Interviewer: The target is acetylpolyamine amidohydrolase, an enzyme that removes acetyl groups from polyamines. Its sequence is: MLTYFHPDQSLHHPRTYFSRGRMRMPQEVPERAARLVAAAFAMGFPVREPDDFGIAPIAAVHDTHYLRFLETVHREWKAMPEDWGDEAMSNIFVREPNALRGVLAQAARHLADGSCPVGEHTWRAAYWSAQSALAAAAAVRDGAPAAYALCRPPGHHARVDAAGGFCYLNNAAIAAQALRARHARVAVLDTDMHHGQGIQEIFYARRDVLYVSIHGDPTNFYPAVAGFDDERGAGEGLGYNVNLPMPHGSSEAAFFERVDDALRELRRFAPDALVLSLGFDVYRDDPQSQVAVTTDGFGRLGHLIGALRLPTVIVQEGGYHIESLEANARSFFGGFGALRG

The starting design is a 94-residue helical minibinder: MSEFFEELLREVVKRAEKSLETKDSKKLVEELREVIDRLMEKYGIDEKLKRFIAGVVFSRAIETIYESNQEFANRLHKDHSKYLEEVHEEELRQ

Backbone model:
């Protein structure tokens, strides 16, 4: 499987993040990419640097003011006469976006929560993470049966104009939008532990991109503000957003019941191509997990998705249990490739 | 590659833990540069991956010392950014 990763993706190294009343050590770290690159090499996958597709395909998904903000905020933050720290963060919650002037107000608008600090290299790393998704989409558009976008930072929480949940640019949405150039019907399947509220927002009023997400019940669980089963799309998009929340503590068997539900939704839609938002954070020992997927369970997941025989872009999302990432990724890709080759 | 990262990260943790004795972040940067170069040569790792490997190494080093000394971890975080810029500039000249 063609695999895309740019070395500059490792330049993003957040120091802390704020969640549930505490400053915390980051879980979205460069070593995640090391373990996934090791898995790709172990599988015999060619690991390639993406081409630079420029800003235009990213701007097709994201607001241009937001993109300019991400590119400039760290420099502006460090230029303040007072020392505000090394990473841009907001402690202000904008309700009415009147007269938003200066870096503090822009951060309040564009940083949706405390889990998306912007450091010196964050824009560069996020930019190349998005280019890896575009390169994988280009390979599939050009006839590859599948490609792996080895993305970090991850993307599925990034909104049109806001960062959040370790995400800055919505890699999966960018890939799905790029696939629309040659694929009339694109499905995005999200199997990460957390609801991809950014993907949902971007495609909510559209019927040409289906979003299906299997995730932990978002009641008091990130993203908290979206991911409920009554969120079914809007306008022409009504019926093209499908949320499948799981109770916290759900078994591996219960997870696969939700996978079966998701696969029925995909078959009903009959997509021409698939984008998989793949998170390993459903693993039983992952610090973010609320469910009990095993390493063998990732192989089963890969097999069921590979059996769709769709042109597929696999986009890396979460997965924070460093010790198991390589094994879980090898299990998934082993299952995915078993019927396709 | 799995063997490379296993050996690399063991060396990183060992040197990061020892560095708590002096808290000299610039000395630690130099030691970790040497570890990166030596192990990449030993395992025949593509030089295009050097920035990526450096990012991983310093992430683990900072994590290792953070709970013991947050100020030292902060200095290392700042000092490693200069090294990553140097590696990037060297790669552009190739």
């Amino acid at each position: 499987m063609l695999t895309y990763f740019h070395p500059d993706q490792s330049l993003h190294h957040p120091r802390t993040y704020f969640s549930r009343g505490r400053m915390r050590m980051p879980q979205e770290v460069p070593e995640r990419a090391a373990r996934l690159v090791a898995a790709a090499f172990a599988m015999g996958f060619p690991v390639r640097e993406p081409d630079d597709f420029g800003i235009a395909p990213i701007a097709a998904v994201h607001d241009t003011h937001y993109l300019r903000f991400l590119e400039t905020v760290h420099r502006e933050w460090k230029a303040m006469p007072e020392d505000w720290g090394d990473e841009a963060m907001s402690n202000i919650f904008v309700r009415e976006p009147n007269a938003l002037r200066g870096v503090l107000a822009q951060a309040a608008r564009h940083l949706a929560d405390g889990s998306c600090p912007v450091g010196e290299h964050t824009w560069r790393a996020a930019y190349w993470s998005a280019q890896s998704a575009l390169a994988a989409a280009a390979a599939v558009r050009d006839g590859a049966p599948a490609a792996y976008a080895l993305c970090r930072p991850p993307g599925h929480h990034a909104r049109v104009d806001a960062a959040g949940g370790f995400c800055y640019l919505n890699n999966a949405a960018i890939a799905a939008q790029a696939l629309r150039a040659r694929h009339a019907r694109v499905a995005v399947l999200d199997t990460d532990m957390h609801h991809g509220q950014g993907i949902q927002e971007i495609f909510y009023a559209r019927r040409d991109v289906l979003y299906v997400s299997i995730h932990g019940d978002p009641t008091n669980f990130y993203p908290a503000v979206a991911g409920f089963d009554d969120e079914r799309g809007a306008g022409e998009g009504l019926g093209y957003n499908v949320n499948l929340p799981m109770p916290h503590g759900s078994s591996e068997a219960a997870f696969f019941e939700r996978v079966d539900d998701a696969l029925r939704e995909l078959r009903r839609f009959a997509p021409d191509a698939l984008v998989l938002s793949l998170g390993f954070d459903v693993y039983r020992d992952d610090p973010q997990s609320q469910v009990a997927v095993t390493t063998d369970g990732f192989g089963r997941l890969g097999h069921l998705i590979g059996a769709l025989r769709l042109p597929t872009v696999i986009v890396q999302e979460g997965g924070y249990h460093i010790e198991s990432l390589e094994a879980n990724a090898r299990s998934f890709f082993g299952g995915f490739g078993a019927l396709r080759g | 590659m799995s063997e490379f990262f296993e050996e690399l990260l063991r060396e990183v943790v060992k040197r990061a833990e020892k560095s708590l004795e002096t808290k000299d972040s610039k000395k630690l940067v130099e030691e970790l540069r040497e570890v990166i170069d030596r192990l990449m040569e030993k395992y025949g790792i593509d030089e295009k991956l050097k920035r990526f490997i450096a990012g991983v190494v310093f992430s683990r080093a900072i994590e290792t010392i953070y709970e013991s000394n947050q100020e030292f971890a902060n200095r290392l975080h700042k000092d490693h950014s200069k090294y990553l810029e140097e590696v990037h500039e060297e790669e552009l000249r190739q």

Where does it sit?

Designer: On a patch of helices and loops, mostly near the target's N-terminus. All structures and binding outcomes here are computed predictions, not measurements. The binder's Phe52 rests among the target's Phe5, Pro7, Ala33, Ala34 and Val37, while binder Arg51 and Arg60 form salt bridges with target Asp8 and Glu31, respectively.

Interviewer: Is it a worse binder after F5L/H77Q?

Designer: No, it is predicted to bind far better. In the binder's first helix, Leu5 keeps the contact with target Ala34 and adds Arg35. In the fourth, Gln77 trades a hydrogen bond to the target's His13 backbone for one to Arg15. Either mutation could be responsible, and both carry forward.

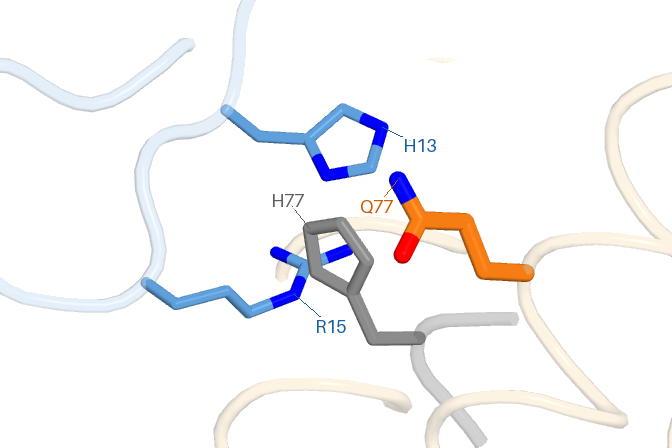
H77Q beside target His13 and Arg15, with the old side chain gray, the new one orange and target residues blue. These views use one predicted model apiece and draw its polar contacts as dashes; the text counts only contacts that most of the models share.

Interviewer: Is L5Y/E6D/R51Y/V56K worth synthesizing for tighter binding?

Designer: No, it is predicted to bind far worse than the best design so far, and it has no reliable placement. It removes Arg51's bridge to target Asp8 and puts a long, charged lysine where Val56 meets target Pro30, Glu31 and Ala34. Either might hurt.

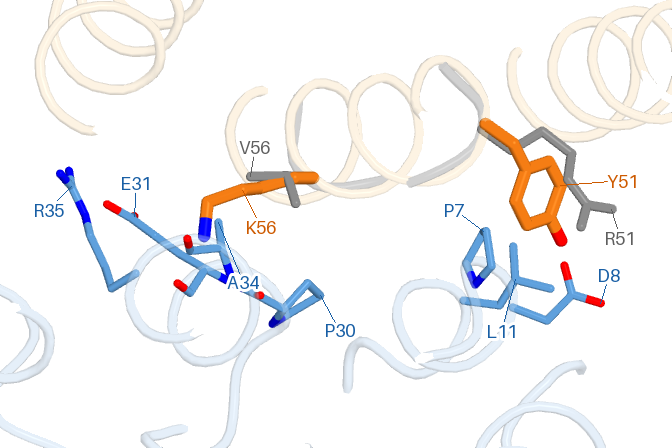
R51Y and V56K laid onto the earlier pose, near target Asp8, Pro30, Glu31 and Ala34.

Interviewer: How does S2Y/L5M/R60L/E63D fare against the best design so far?

Designer: Far worse in the predictions, again without a trustworthy pose. It gives up the serine that hydrogen-bonds to target Glu326 and the arginine that pairs with Glu31, both plausible costs.

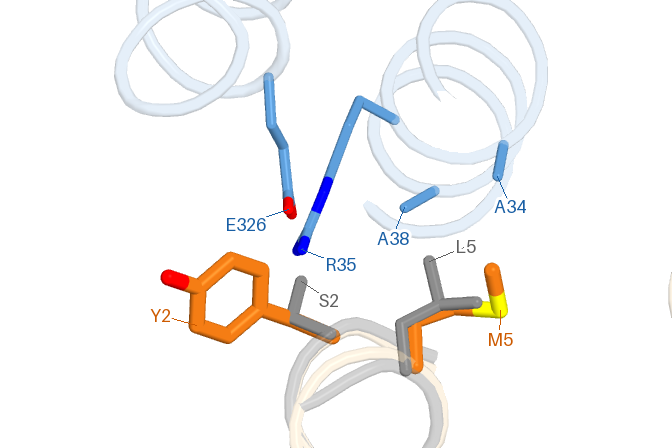
L5M and S2Y laid onto the earlier pose, near target Ala34, Arg35, Ala38 and Glu326.

Interviewer: How would binding shift with F52L alone?

Designer: It is expected to weaken. The ring, on the binder's third helix, reaches target Phe5, Pro7, Ser10, Ala33, Ala34 and Val37. Leucine keeps only Phe5 and Val37, so in this setting it seems to fill the mostly nonpolar patch less well.

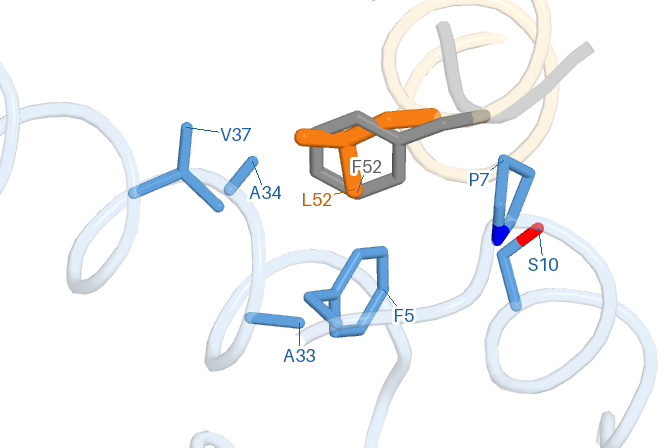
F52L among target Phe5, Pro7, Ser10, Ala33, Ala34 and Val37.

Interviewer: Does I62Q make it a worse binder?

Designer: No, predicted binding is about the same. Ile62 only grazes target His13 and Arg15. Glutamine hydrogen-bonds to His13, but bonds to target Asp86 and His121 disappear elsewhere, perhaps cancelling the gain. Isoleucine stays.

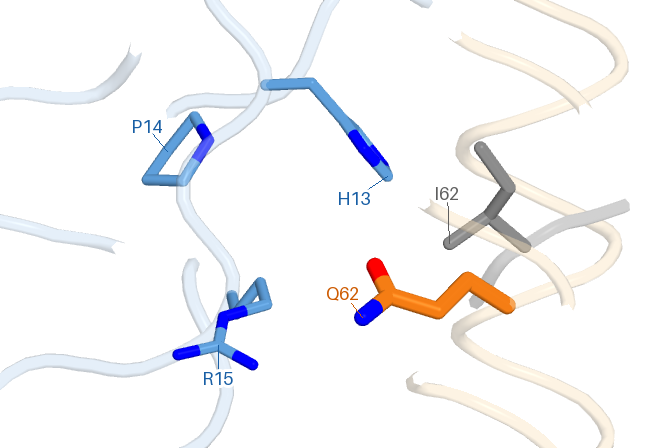
I62Q beside target His13, Pro14 and Arg15.

Interviewer: Would K48I/R51I/G55T/S81D be worth making?

Designer: No, it is predicted to bind worse. Thr55 gains contact with target Ser10 and Pro30, but neither isoleucine engages the target steadily, and the Asp8 bridge goes. Asp81 replaces a hydrogen bond to target His121 with a negative charge near Glu120. Those costs may outweigh the added contact.

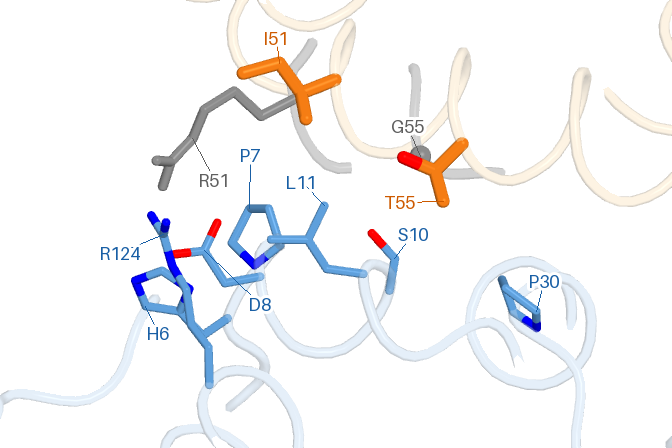
R51I and G55T near target Pro7, Asp8, Ser10 and Pro30.

Interviewer: How does F52L/V56A/Q77H/E91Y fare?

Designer: Far better by prediction, and it becomes the best design so far. Tyr91 hydrogen-bonds to target Glu49, where glutamate has no steady partner. His77 regains the target's His13 backbone, Ala56 touches only Glu31, and Leu52 meets target Phe5, Ala33, Ala34 and Val37.

F52L loses on its own, so context matters. The smaller neighbor at 56 may let leucine settle closer, or the other mutations may compensate for it.

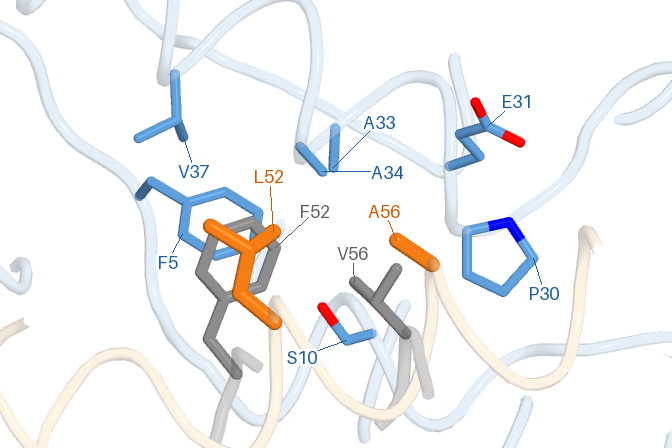
F52L and V56A against target Phe5, Glu31, Ala33, Ala34 and Val37.

Interviewer: What happens to binding if that design takes on R51L?

Designer: It is predicted to strengthen, and the mutation is kept. Leucine loses the salt bridge to target Asp8 but stays against Pro7 and Leu11, whose hydrocarbon surfaces suit it. Binder His88 also gains contact with target Asp8 and Leu11, and Tyr91 with target His6. The bridge thus looks dispensable here, perhaps because the fourth helix fits more closely.

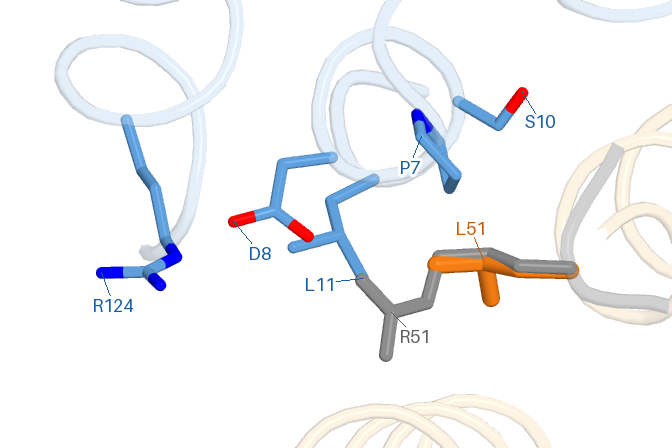
R51L beside target Pro7, Asp8 and Leu11.

Interviewer: Is L52I/A56M a worse binder than the best design so far?

Designer: Yes, far worse as modelled. Ile52 loses target Ala33 and Val37, while Met56 adds Ala34. The binder's first helix also loses contacts with target Glu326 and Ala34. Branching near the backbone at 52, or bulk at 56, may disturb how the helices sit.

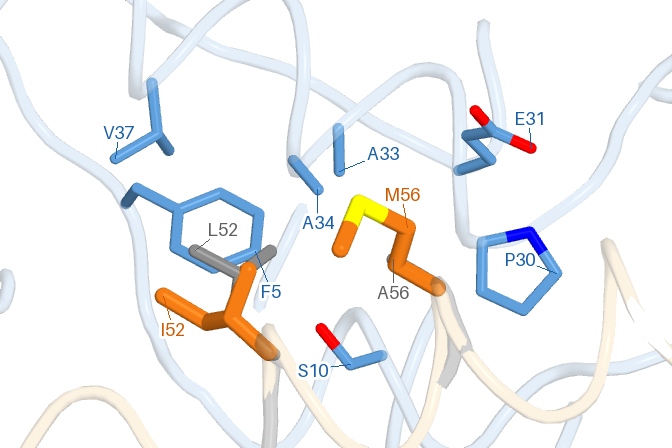
L52I and A56M near target Phe5, Glu31, Ala33, Ala34 and Val37.

Interviewer: If I want tighter binding, should I synthesize L52Y/Y66L?

Designer: No, it is expected to bind far worse. Tyr52 loses target Ala33 and brings a hydroxyl to a greasy patch. Leu66 still touches target Met25, but binder Ser59 loses its hydrogen bond to the target's Glu31 backbone. Position 52 is a reasonable suspect, though this mutant doesn't isolate it.

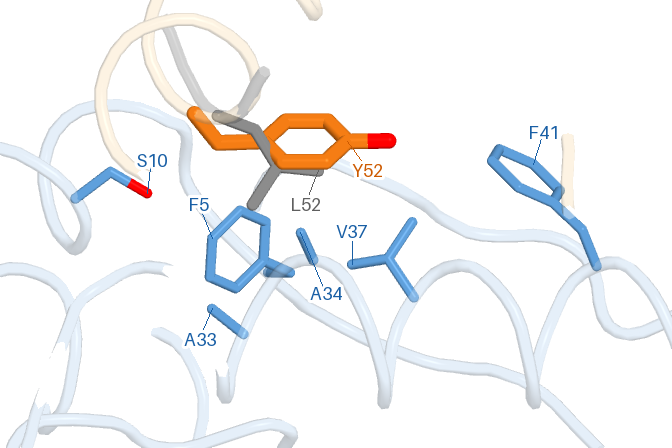
L52Y among target Phe5, Ala33, Ala34, Val37 and Phe41.

Interviewer: How does E85K compare?

Designer: It is predicted to fare about equally. Glu85 lies near the like charge of target Glu120. Lysine removes that pairing but finds no lasting contact, suggesting the repulsion costs little. It isn't kept.

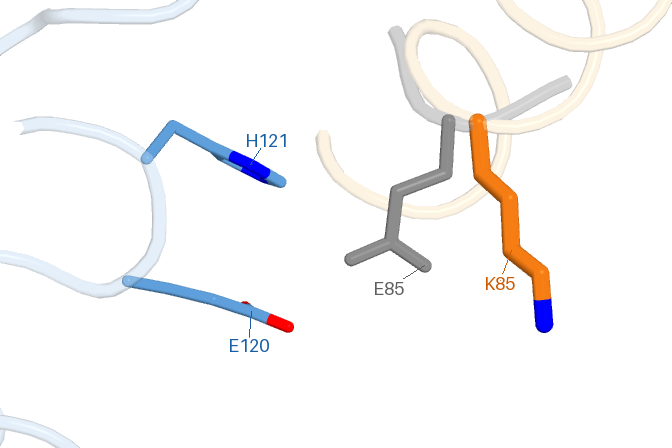
E85K near target Glu120 and His121.

Interviewer: And how would E85D shift binding?

Designer: No real shift is predicted. The shorter acid hydrogen-bonds to target His121, and binder Glu6 gains a salt bridge with target Arg35. Such bonds may gain little in competition with water. Glu85 stays.

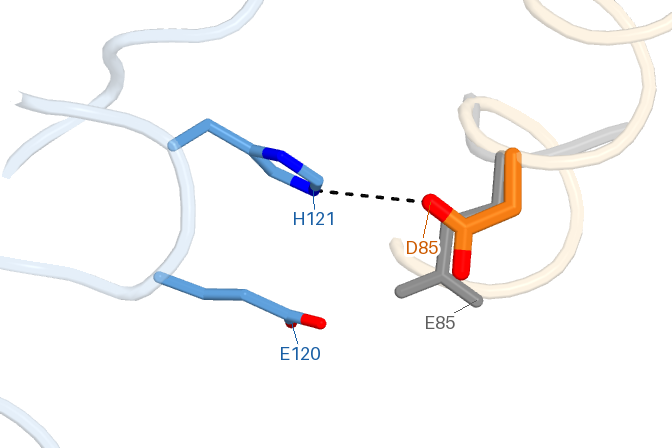
E85D near target Glu120 and His121.

Interviewer: Is the binder worse after S2V?

Designer: No, computed binding is about the same. Valine exchanges serine's hydrogen bond to target Glu326 for close contact with Ala38 and Glu326, apparently an even trade. Ser2 stays.

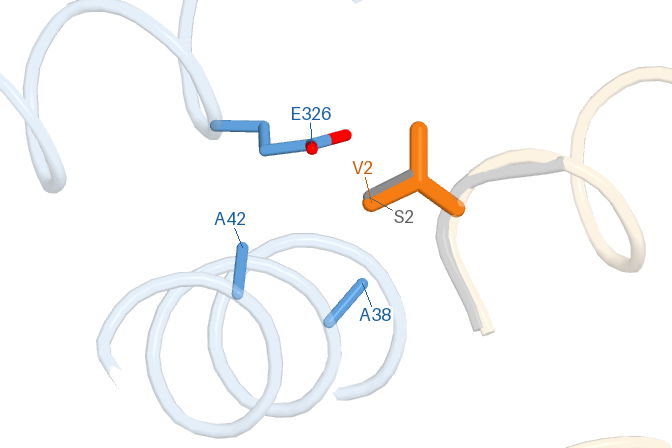
S2V beside target Ala38, Ala42 and Glu326.

Interviewer: Is R60I/Y91E worth synthesizing?

Designer: No, the prediction is far weaker binding. Ile60 still touches target Glu31 but cannot pair with its charge. Glu91 loses tyrosine's contacts with target His6, Pro7 and Glu49, and puts an acid near Asp8. Both changes look ill suited to these acidic surroundings.

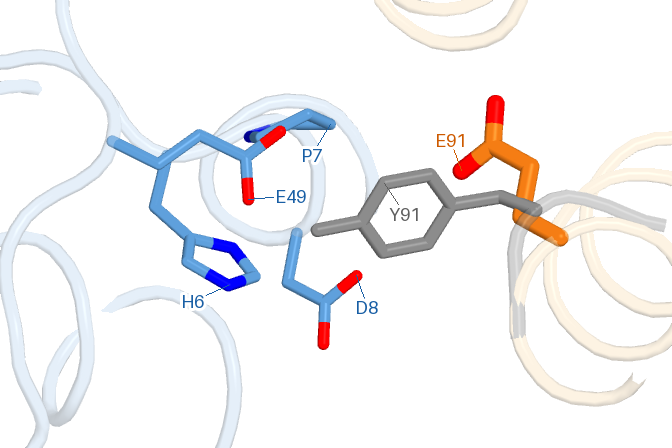
Y91E near target His6, Pro7, Asp8 and Glu49.

Interviewer: Briefly, how does M1W/L9N/R60S/Y66L fare?

Designer: Far worse, according to the predictions. Trp1 keeps the contacts with target Ala38 and Phe41, and Leu66 keeps Met25. But Asn9 and Ser60 hardly reach target Glu31, which Leu9 and Arg60 both hold. Releasing that glutamate is a plausible cause.

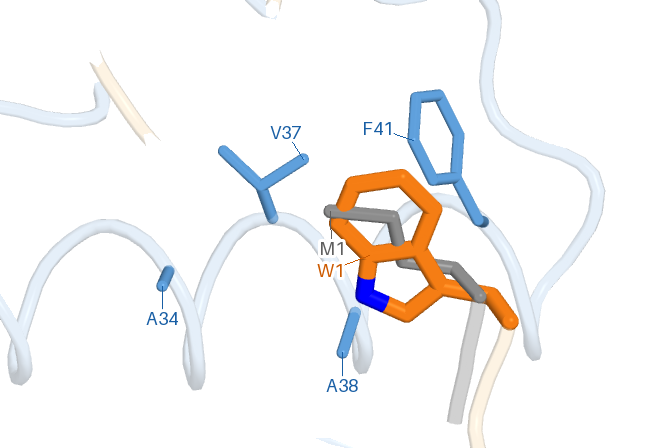
M1W beside target Ala34, Val37, Ala38 and Phe41.

Interviewer: How would binding change with L52F/G55N/R60Y/Y66F?

Designer: It is predicted to weaken greatly, leaving no dependable pose to explain why. Phenylalanine at 52 is tolerated in earlier designs, so I would look first at the lost bridge to target Glu31, or at crowding where Gly55 skims target Pro30.

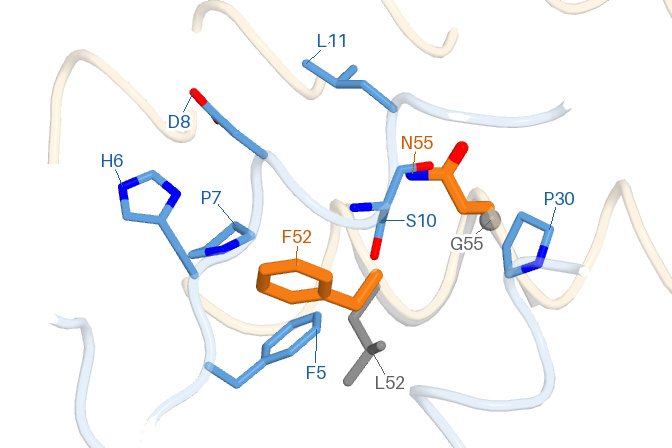
L52F and G55N laid onto the earlier pose, near target Phe5, Pro7, Ser10 and Pro30.

Interviewer: Is S2Q/A56E/E63D/H88Y worse than the best design so far?

Designer: Yes, it is predicted to bind far worse, and its placement is uncertain. Glu56 would put a larger, negative side chain against target Glu31, and Tyr88 might not fit where histidine meets target Asp8, Leu11 and Arg124. Both ideas are inferred from the earlier structure.

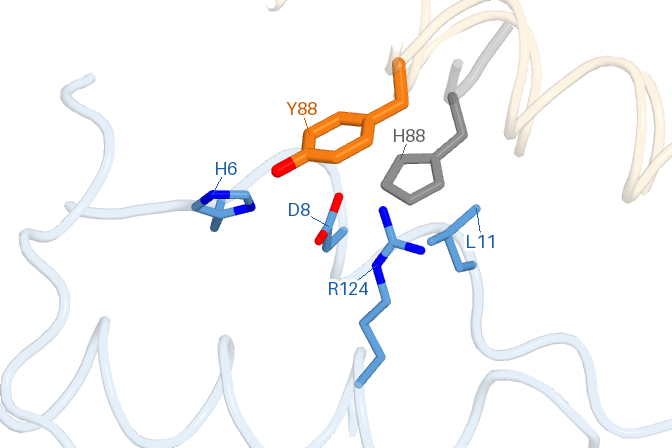
H88Y laid onto the earlier pose, near target His6, Asp8, Leu11 and Arg124.

Interviewer: Which design is best overall?

Designer: The one carrying F5L/R51L/F52L/V56A/E91Y relative to the start. It is predicted to bind far better than the starting design, with a confidently modelled interface. Its sequence is: MSEFLEELLREVVKRAEKSLETKDSKKLVEELREVIDRLMEKYGIDEKLKLLIAGAVFSRAIETIYESNQEFANRLHKDHSKYLEEVHEEYLRQ

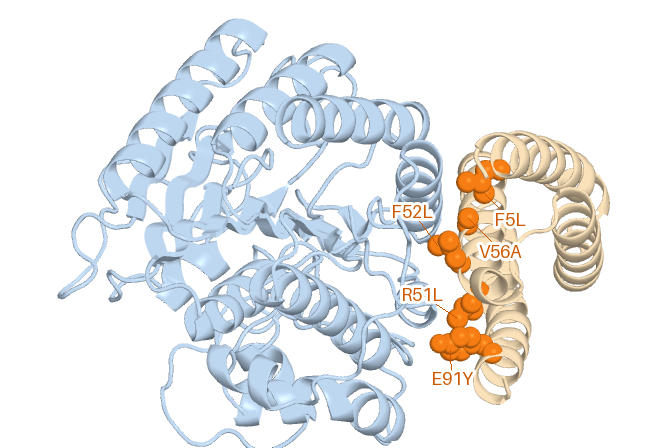
The final complex, with the target pale blue, the binder pale orange and side chains that differ from the start as orange spheres.

Interviewer: What does this target want from a binder?

Designer: The predictions favor a nonpolar center on the third helix: Leu51 against target Pro7 and Leu11, and Leu52 against target Phe5, Ala33, Ala34 and Val37, with a small alanine at 56. Treat these as a set, since phenylalanine beats leucine at 52 in an earlier background.

Around that center, they favor Arg60 and Leu9 holding target Glu31, and Leu5 against target Ala34. Every mutant lacking Arg60 does far worse, though each has other mutations too. The fourth helix supplies rings that can hydrogen-bond: His77 to the target's His13 backbone, His88 to Asp8 and Tyr91 to Glu49.

The single mutations at binder positions 2, 62 and 85 make little predicted difference. Judging from combined mutants only, the predictions disfavor long or charged side chains at 56, larger replacements for Gly55, isoleucine or tyrosine at 52, and acids at 81 or 91 near the target's own negative charges.